# Fitting a nanobody to the helical surface of a calcium binding protein

A greasy surface with a polar rim poses a problem of fit: a binder must complement aliphatic, aromatic and sulfur-bearing side chains as well as the polar groups beside them. Here that surface belonged to S100 calcium binding protein beta from Rivulidae.

Target sequence: MFDDLETAMATIIAVFQKYSERDGDKHKLKKSELKDLLHDELPDLMAHVKDQSTLDSLMDSLDADGDSECNFQEFMRFVSMVTVCCHEFFEHEDD

Starting nanobody: QVQLVESGGGLVQAGGSLRLSCAASGRLVIILAMGWFRQAPGKERESVAAIYSPGGATHYADSVKGRFTISRDNSKNTVYLQMNSLKPEDTAVYYCAALVLELGGRPSPKVYWGQGTQVTVSS

Folding the sequences together gives this model.
Amino acid sequence: MFDDLETAMATIIAVFQKYSERDGDKHKLKKSELKDLLHDELPDLMAHVKDQSTLDSLMDSLDADGDSECNFQEFMRFVSMVTVCCHEFFEHEDD
Amino acid sequence: QVQLVESGGGLVQAGGSLRLSCAASGRLVIILAMGWFRQAPGKERESVAAIYSPGGATHYADSVKGRFTISRDNSKNTVYLQMNSLKPEDTAVYYCAALVLELGGRPSPKVYWGQGTQVTVSS
Repeated sequence: MFDDLETAMATIIAVFQKYSERDGDKHKLKKSELKDLLHDELPDLMAHVKDQSTLDSLMDSLDADGDSECNFQEFMRFVSMVTVCCHEFFEHEDD
Repeated sequence: QVQLVESGGGLVQAGGSLRLSCAASGRLVIILAMGWFRQAPGKERESVAAIYSPGGATHYADSVKGRFTISRDNSKNTVYLQMNSLKPEDTAVYYCAALVLELGGRPSPKVYWGQGTQVTVSS
């Protein structure tokens, strides 16, 4: 329903701000803030990630502009990619 | 890189139950979803159930809703399919699948498949 989608969108914004506002540039996530966000807010997605090198690789792949931080647009690109892949997984499986 | 091993298939009478298991092993990466698919003789493979890593949300084919339950145990990298009230039309090879995000360079989603386990429901 429209209430559920608006709530979901507001929640995404609020979660990003919760971690980005901790210190430094309050509009971006530094590596430690992104790590905290992923572990605290996406624990099932992170359940199989057991080492720091995987987290570093994920951060590097999200950091499109190479500044070692993740802005909201980069974060949303990740959220979108995950959501689309999950949606397509059940409906149609191509190699 | 990722291997999936299914177990729990077999022969059961209509109305009975089976529990399928699928264990994932290999290179640890980000698993976005796991699920079960099935293929009956002469038919195309169809989706049965999925469990998504974000939030643990589940999705079921209409033909199995209320009878099948997907679940996962993250400590064992294992997904389960509890199949109750089985019908002859549930007879198929059941395949486990995992949607994995690979990180070598640009993030790239890839699906890994198990070898399948036979479920046969007799009337």

All structures were computed, so every binding effect is a prediction rather than a measurement. Numbering is sequential along each chain, with no antibody scheme, and residues are the nanobody's unless assigned to the target. Each candidate was made from the working design, the best so far.

1. The predicted effect of P54V+H59F on binding was negligible. In CDR2, Pro54 had packed against target Cys86, whereas Val54 only grazed target Val82. Phe59 kept the histidine's contact with target Phe90. Target Cys86 gained a backbone hydrogen bond from Tyr52 and packing from Leu99, perhaps offsetting the loss. Neither mutation was kept.

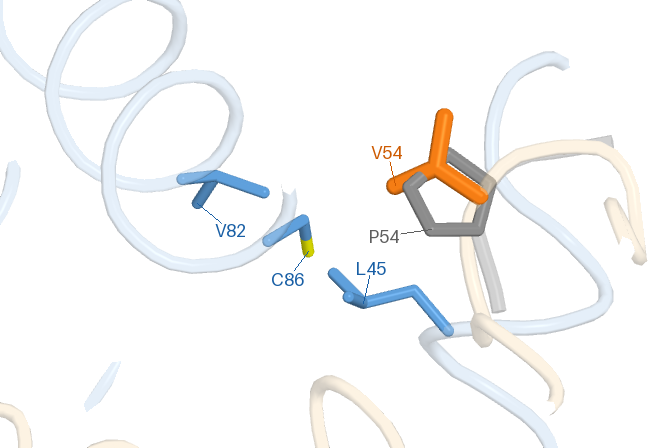
P54V near target Leu45, Val82 and Cys86, with the old side chain gray, the new one orange and target residues blue. These views use one predicted model apiece and draw its polar contacts as dashes; only those that persist from model to model count as bonds in the text.

2. Against the target, I30L+L99I was predicted to perform better than the working design. In CDR1, Leu30 retained target Leu45 and Leu58 and also reached Phe78, while Ile99 in CDR3 kept target Cys85 and Phe89. Leu28 gained packing on target Ser53 and a backbone hydrogen bond to target Thr54. Shifting the side-chain branches may have improved the hydrophobic fit, although neither mutation was tested alone. Both were carried forward.

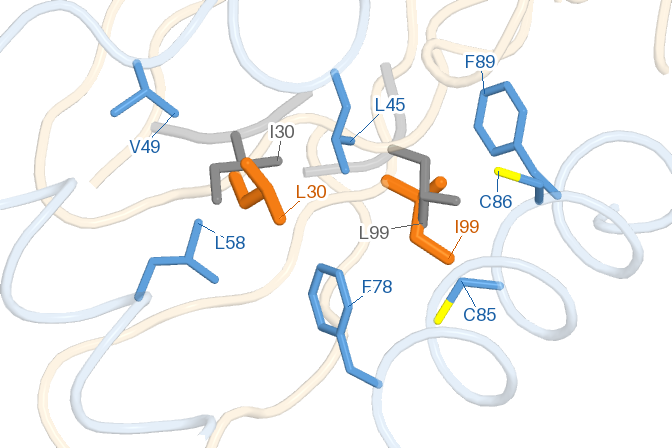
I30L+L99I among target Leu45, Leu58, Phe78, Cys85 and Phe89.

3. The H59Y+A98Y variant fared far worse than the working design in the model. Tyr59 still lay against target Phe90. In CDR3, Ala98 had brushed target Phe89, but Tyr98 found no lasting partner. Its bulk may have disturbed the base of the loop, though the contacts did not explain so large a decline.

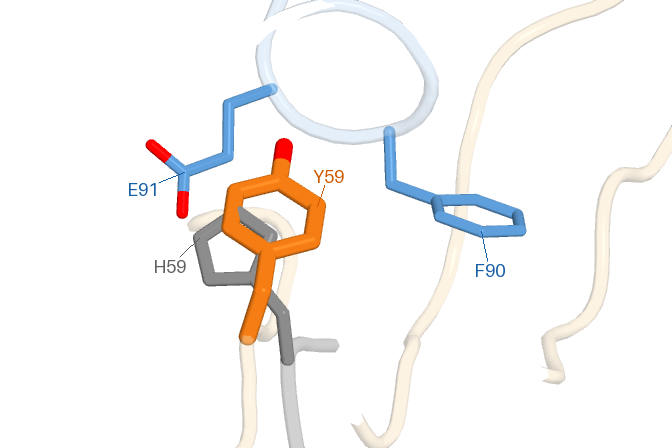
H59Y beside target Phe90 and Glu91.

4. The computed effect of Y52F+L103Y was strongly unfavorable. Phe52 in CDR2 stayed on target Cys86, and Tyr103 in CDR3 added target Ser61 to the leucine's partners, Ser57 and Leu58. Leu28 lost target Ser53. Despite its wider reach, a rigid ring may have suited this helix less well than leucine, or the missing hydroxyl at 52 may have mattered.

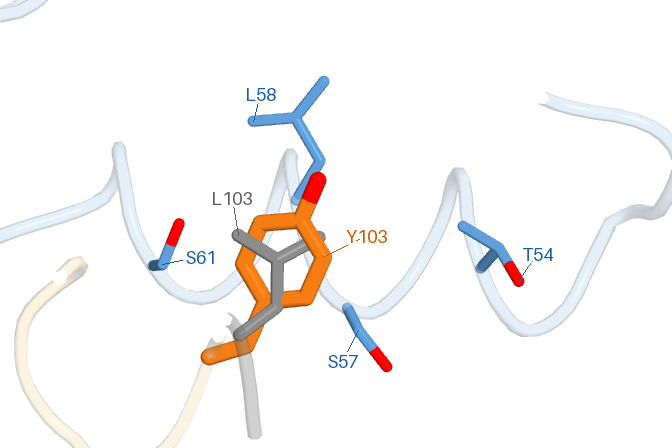
L103Y with target Thr54, Ser57, Leu58 and Ser61.

5. Y52W+G55S+L101I+P107N was predicted to perform far below the working design, and it yielded no reliable binding geometry. Previously, Tyr52 had met target Cys86, Gly55 had skimmed target Asp44, and Leu101 and Pro107 had shared target Met81. Replacing both a glycine and a proline could have reshaped CDR2 and CDR3, but no single cause could be assigned.

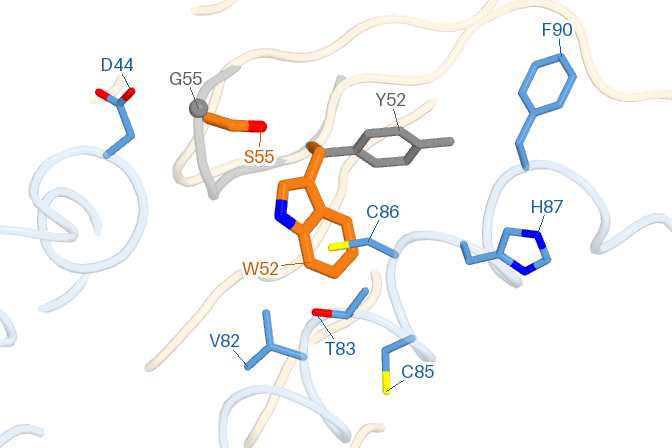
Y52W+G55S laid onto the earlier design's pose, near target Asp44, Cys86 and Phe90.

6. In the model, G35A+L103F did much worse than the working design. Ala35 packed against target Phe89, which the CDR1 glycine had hardly reached, and Phe103 added target Ser61. However, Ala50 lost target Phe89, Pro107 lost target Met81, and Arg72 lost its salt bridge to target Asp44. The added bulk seemed to displace existing interactions.

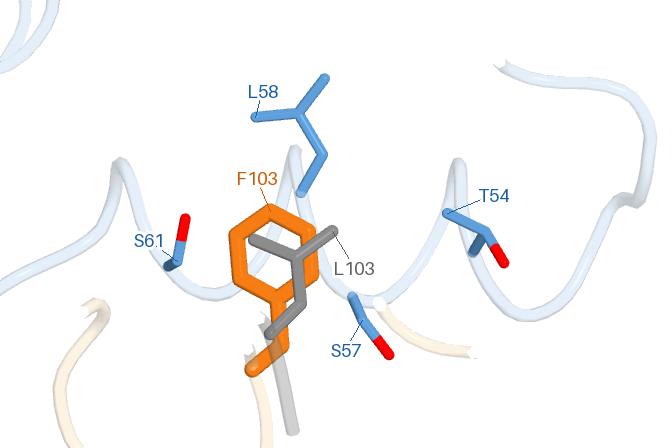
L103F with target Thr54, Ser57, Leu58 and Ser61.

7. The predicted effect of I31H+A33S+A50N+S53H was severely unfavorable. His31 stayed on target His48, and His53 left target Leu45 to hydrogen-bond with that same histidine. Both alanines had packed against target Phe89, but neither Ser33 in CDR1 nor Asn50 in CDR2 did. New polar bonding apparently could not repay the lost nonpolar cover.

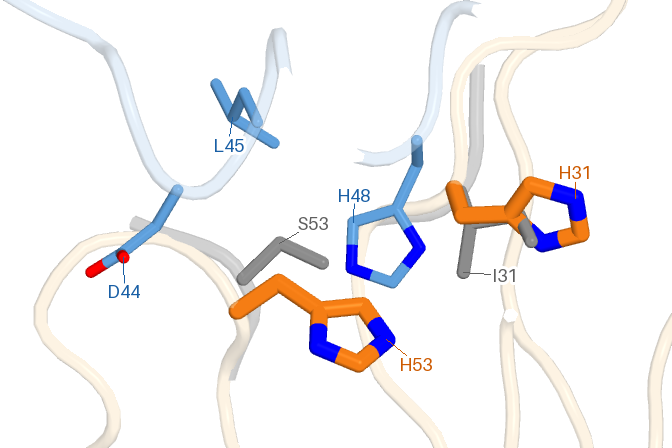
S53H+I31H near target Asp44, Leu45 and His48.

8. Against the target, A33P+S53E was computed to perform far worse than the working design, with no dependable pose. Ala33 had rested on target Phe89 and Ser53 on target Leu45. Proline removes a backbone hydrogen-bond donor, while glutamate would bring negative charge near target Asp44; either could have been disruptive.

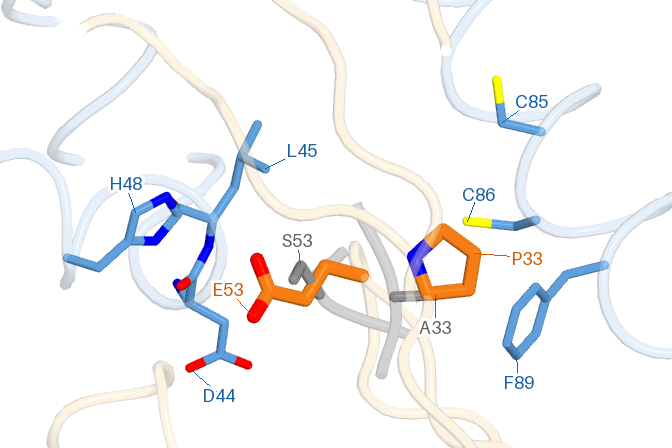
S53E+A33P with target Asp44, Leu45, His48 and Phe89.

9. The modelled L30T+M34L+A50L+P54L variant fell far short of the working design and could not be placed with confidence. Met34 had been marginal to the interface, but Leu30 had contacted target Leu45, Leu58 and Phe78, Ala50 target Phe89 and Phe90, and Pro54 target Cys86. A polar threonine in the first patch and a larger leucine against the second were plausible liabilities.

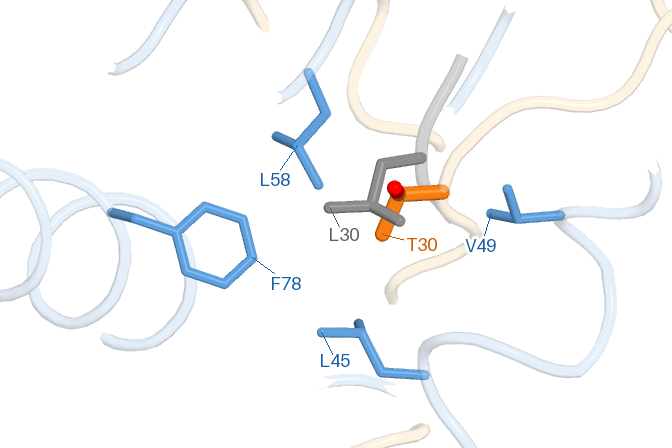
L30T among target Leu45, Val49, Leu58 and Phe78.

10. The computed effect of V29S+S53V was about neutral. Position 29 in CDR1 only brushed target Thr54 with either side chain. Val53 extended the serine's packing from target Leu45 to Asp44 and His48, and Tyr52 gained a hydrogen bond to the backbone of target Cys86, but Pro107 lost target Met81. These changes may have cancelled, and the working design stayed as it was.

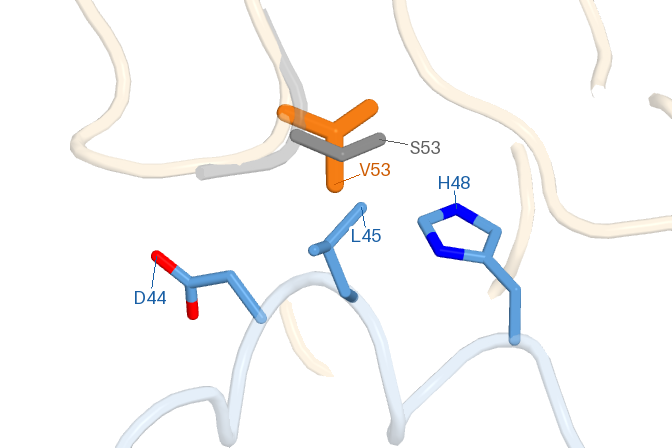
S53V beside target Asp44, Leu45 and His48.

11. L28G+L32F+G55V+L103R was predicted to perform much worse than the working design, and no convincing complex emerged. The three leucines had all engaged the target: Leu28 at Ser53 and Thr54, Leu32 at Val82 and Cys85, and Leu103 at Ser57 and Leu58. Deleting one side chain, enlarging another and charging the third could each have hurt, as could restricting the flexible Gly55.

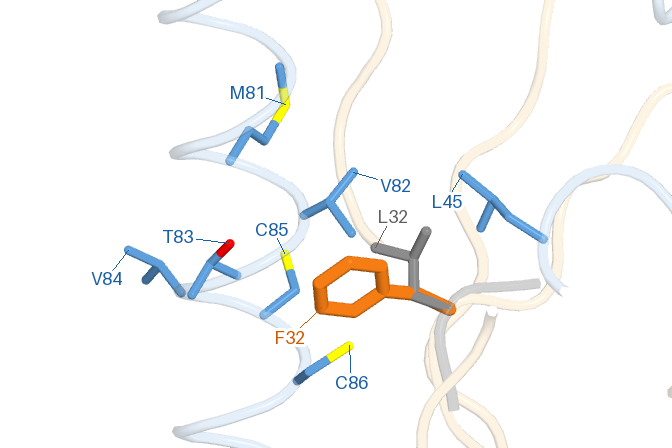
L32F laid onto the earlier design's pose, near target Leu45, Met81, Val82 and Cys85.

12. In the model, L32M+L101I fared worse than the working design. Met32 kept target Val82 and Cys85 and added Leu45, while Ile101 kept target Met81 and added Cys85. Pro109, however, lost target Cys85. Extra contacts thus brought no benefit, possibly because the new side chains crowded that cysteine.

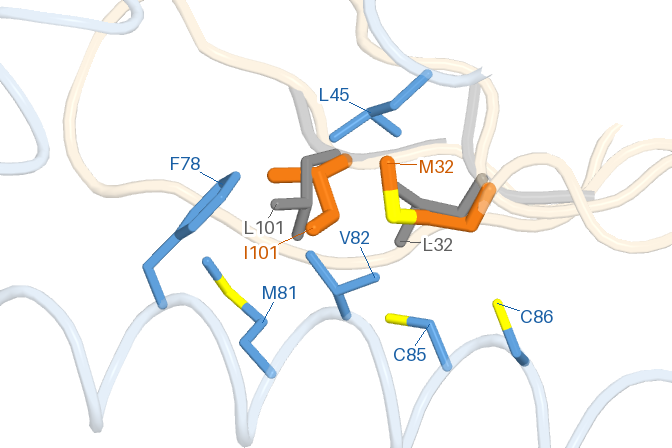
L32M+L101I with target Leu45, Met81, Val82 and Cys85.

13. The predicted effect of I99T+P109A was unfavorable. Ala109 preserved the proline's contact with target Cys85, but Thr99 scarcely reached target Cys85 and Phe89, where isoleucine had packed. In CDR1, Leu30 lost target Phe78, and Leu28 lost target Ser53 and Thr54. A smaller, more polar residue probably covered the patch less well.

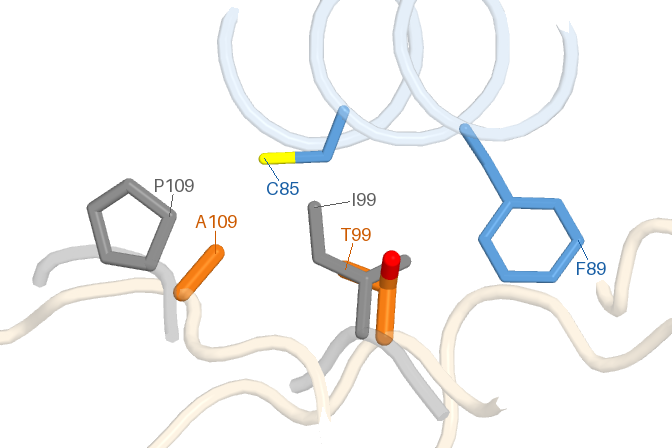
I99T+P109A beside target Cys85 and Phe89.

14. Against the target, L28R+V29A+Y52S+L103F was computed to perform worse than the working design. Arg28 kept the backbone hydrogen bond to target Thr54 but lost packing on target Ser53, and Ala29 remained peripheral. Ser52 still met target Cys86, and Phe103 added target Ser61. Packing was also lost between Ser47 and target Phe90 and between Pro107 and target Met81, which may have outweighed that gain.

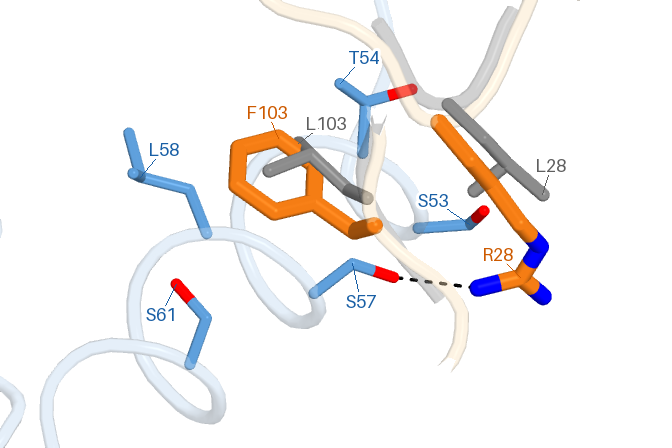
L103F+L28R with target Ser53, Thr54, Ser57, Leu58 and Ser61.

15. The modelled P54F+A57I+H59I+R106P variant outperformed the working design. Phe54 covered target Val82 as well as the proline's partner, Cys86, and Ile59 kept target Phe90. Tyr52 gained a hydrogen bond to the backbone of target Cys86, and the backbone of Ser53 bonded to that of target Leu45. Broader nonpolar cover may have helped. Positions 57 and 106 made no steady contact before or after, but could have influenced loop shape. All four mutations were kept.

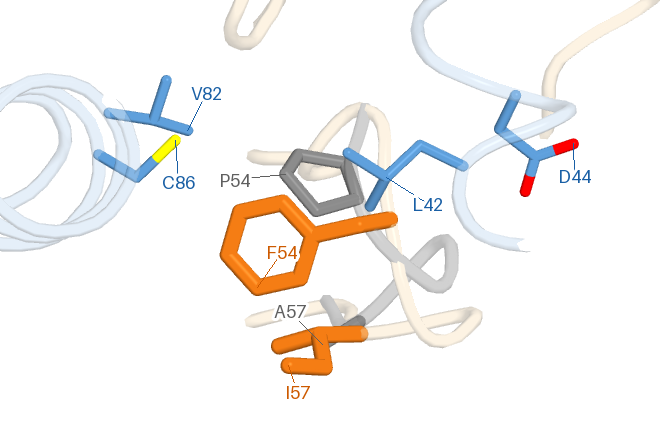
P54F+A57I near target Leu42, Asp44, Val82 and Cys86.

16. The computed effect of M34F+S53M+F54T+A97M was strongly unfavorable. Thr54 touched target Leu45 instead of Val82 and Cys86, and Met53 lost the backbone bond to target Leu45. Like their predecessors, Phe34 grazed target Phe89 and Met97 packed against it. Hydrogen bonds from Ser47 to target Phe90 and from Asn74 to target Asp44 also disappeared, suggesting a disturbance beyond CDR2.

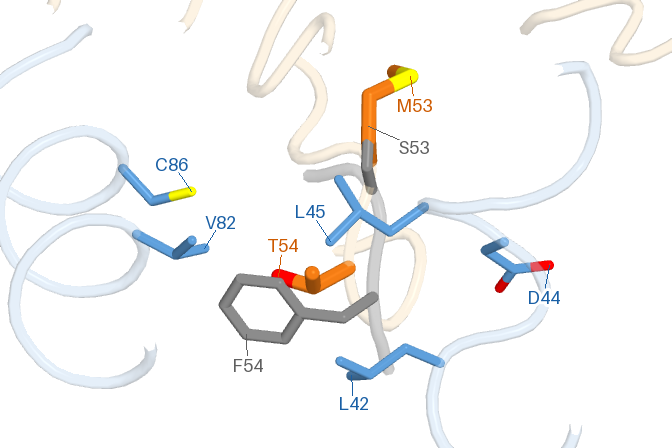
F54T+S53M with target Leu42, Asp44, Leu45, Val82 and Cys86.

The best design overall was candidate 15, carrying I30L+P54F+A57I+H59I+L99I+R106P. It was predicted to bind far better than the starting nanobody, with a confidently modelled interface.

Final sequence: QVQLVESGGGLVQAGGSLRLSCAASGRLVLILAMGWFRQAPGKERESVAAIYSFGGITIYADSVKGRFTISRDNSKNTVYLQMNSLKPEDTAVYYCAAIVLELGGPPSPKVYWGQGTQVTVSS

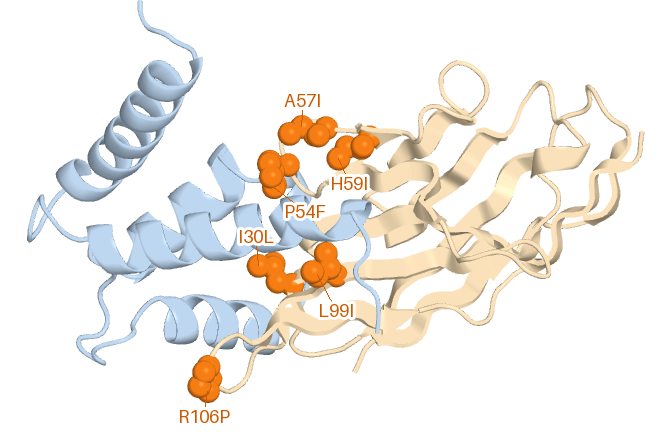
The final complex, with the target pale blue, the nanobody pale orange and side chains that differ from the start as orange spheres.

For this target, the predictions favored closely fitted nonpolar side chains: Leu30 against target Leu45, Leu58 and Phe78; Leu32 and Phe54 around target Val82; Ile99 against target Cys85 and Phe89; Leu101 on target Met81; and Leu103 on target Leu58. Small alanines at 33, 50 and 97 accommodated target Phe89, while Ser47, Tyr52 and Ser53 hydrogen-bonded to the target's backbone. Because mutations came in groups, individual preferences remained inferences. Within that limit, the predictions argued against rings or charge at 103, polar replacements at 30, 33, 50 and 99, and added bulk around target Phe89.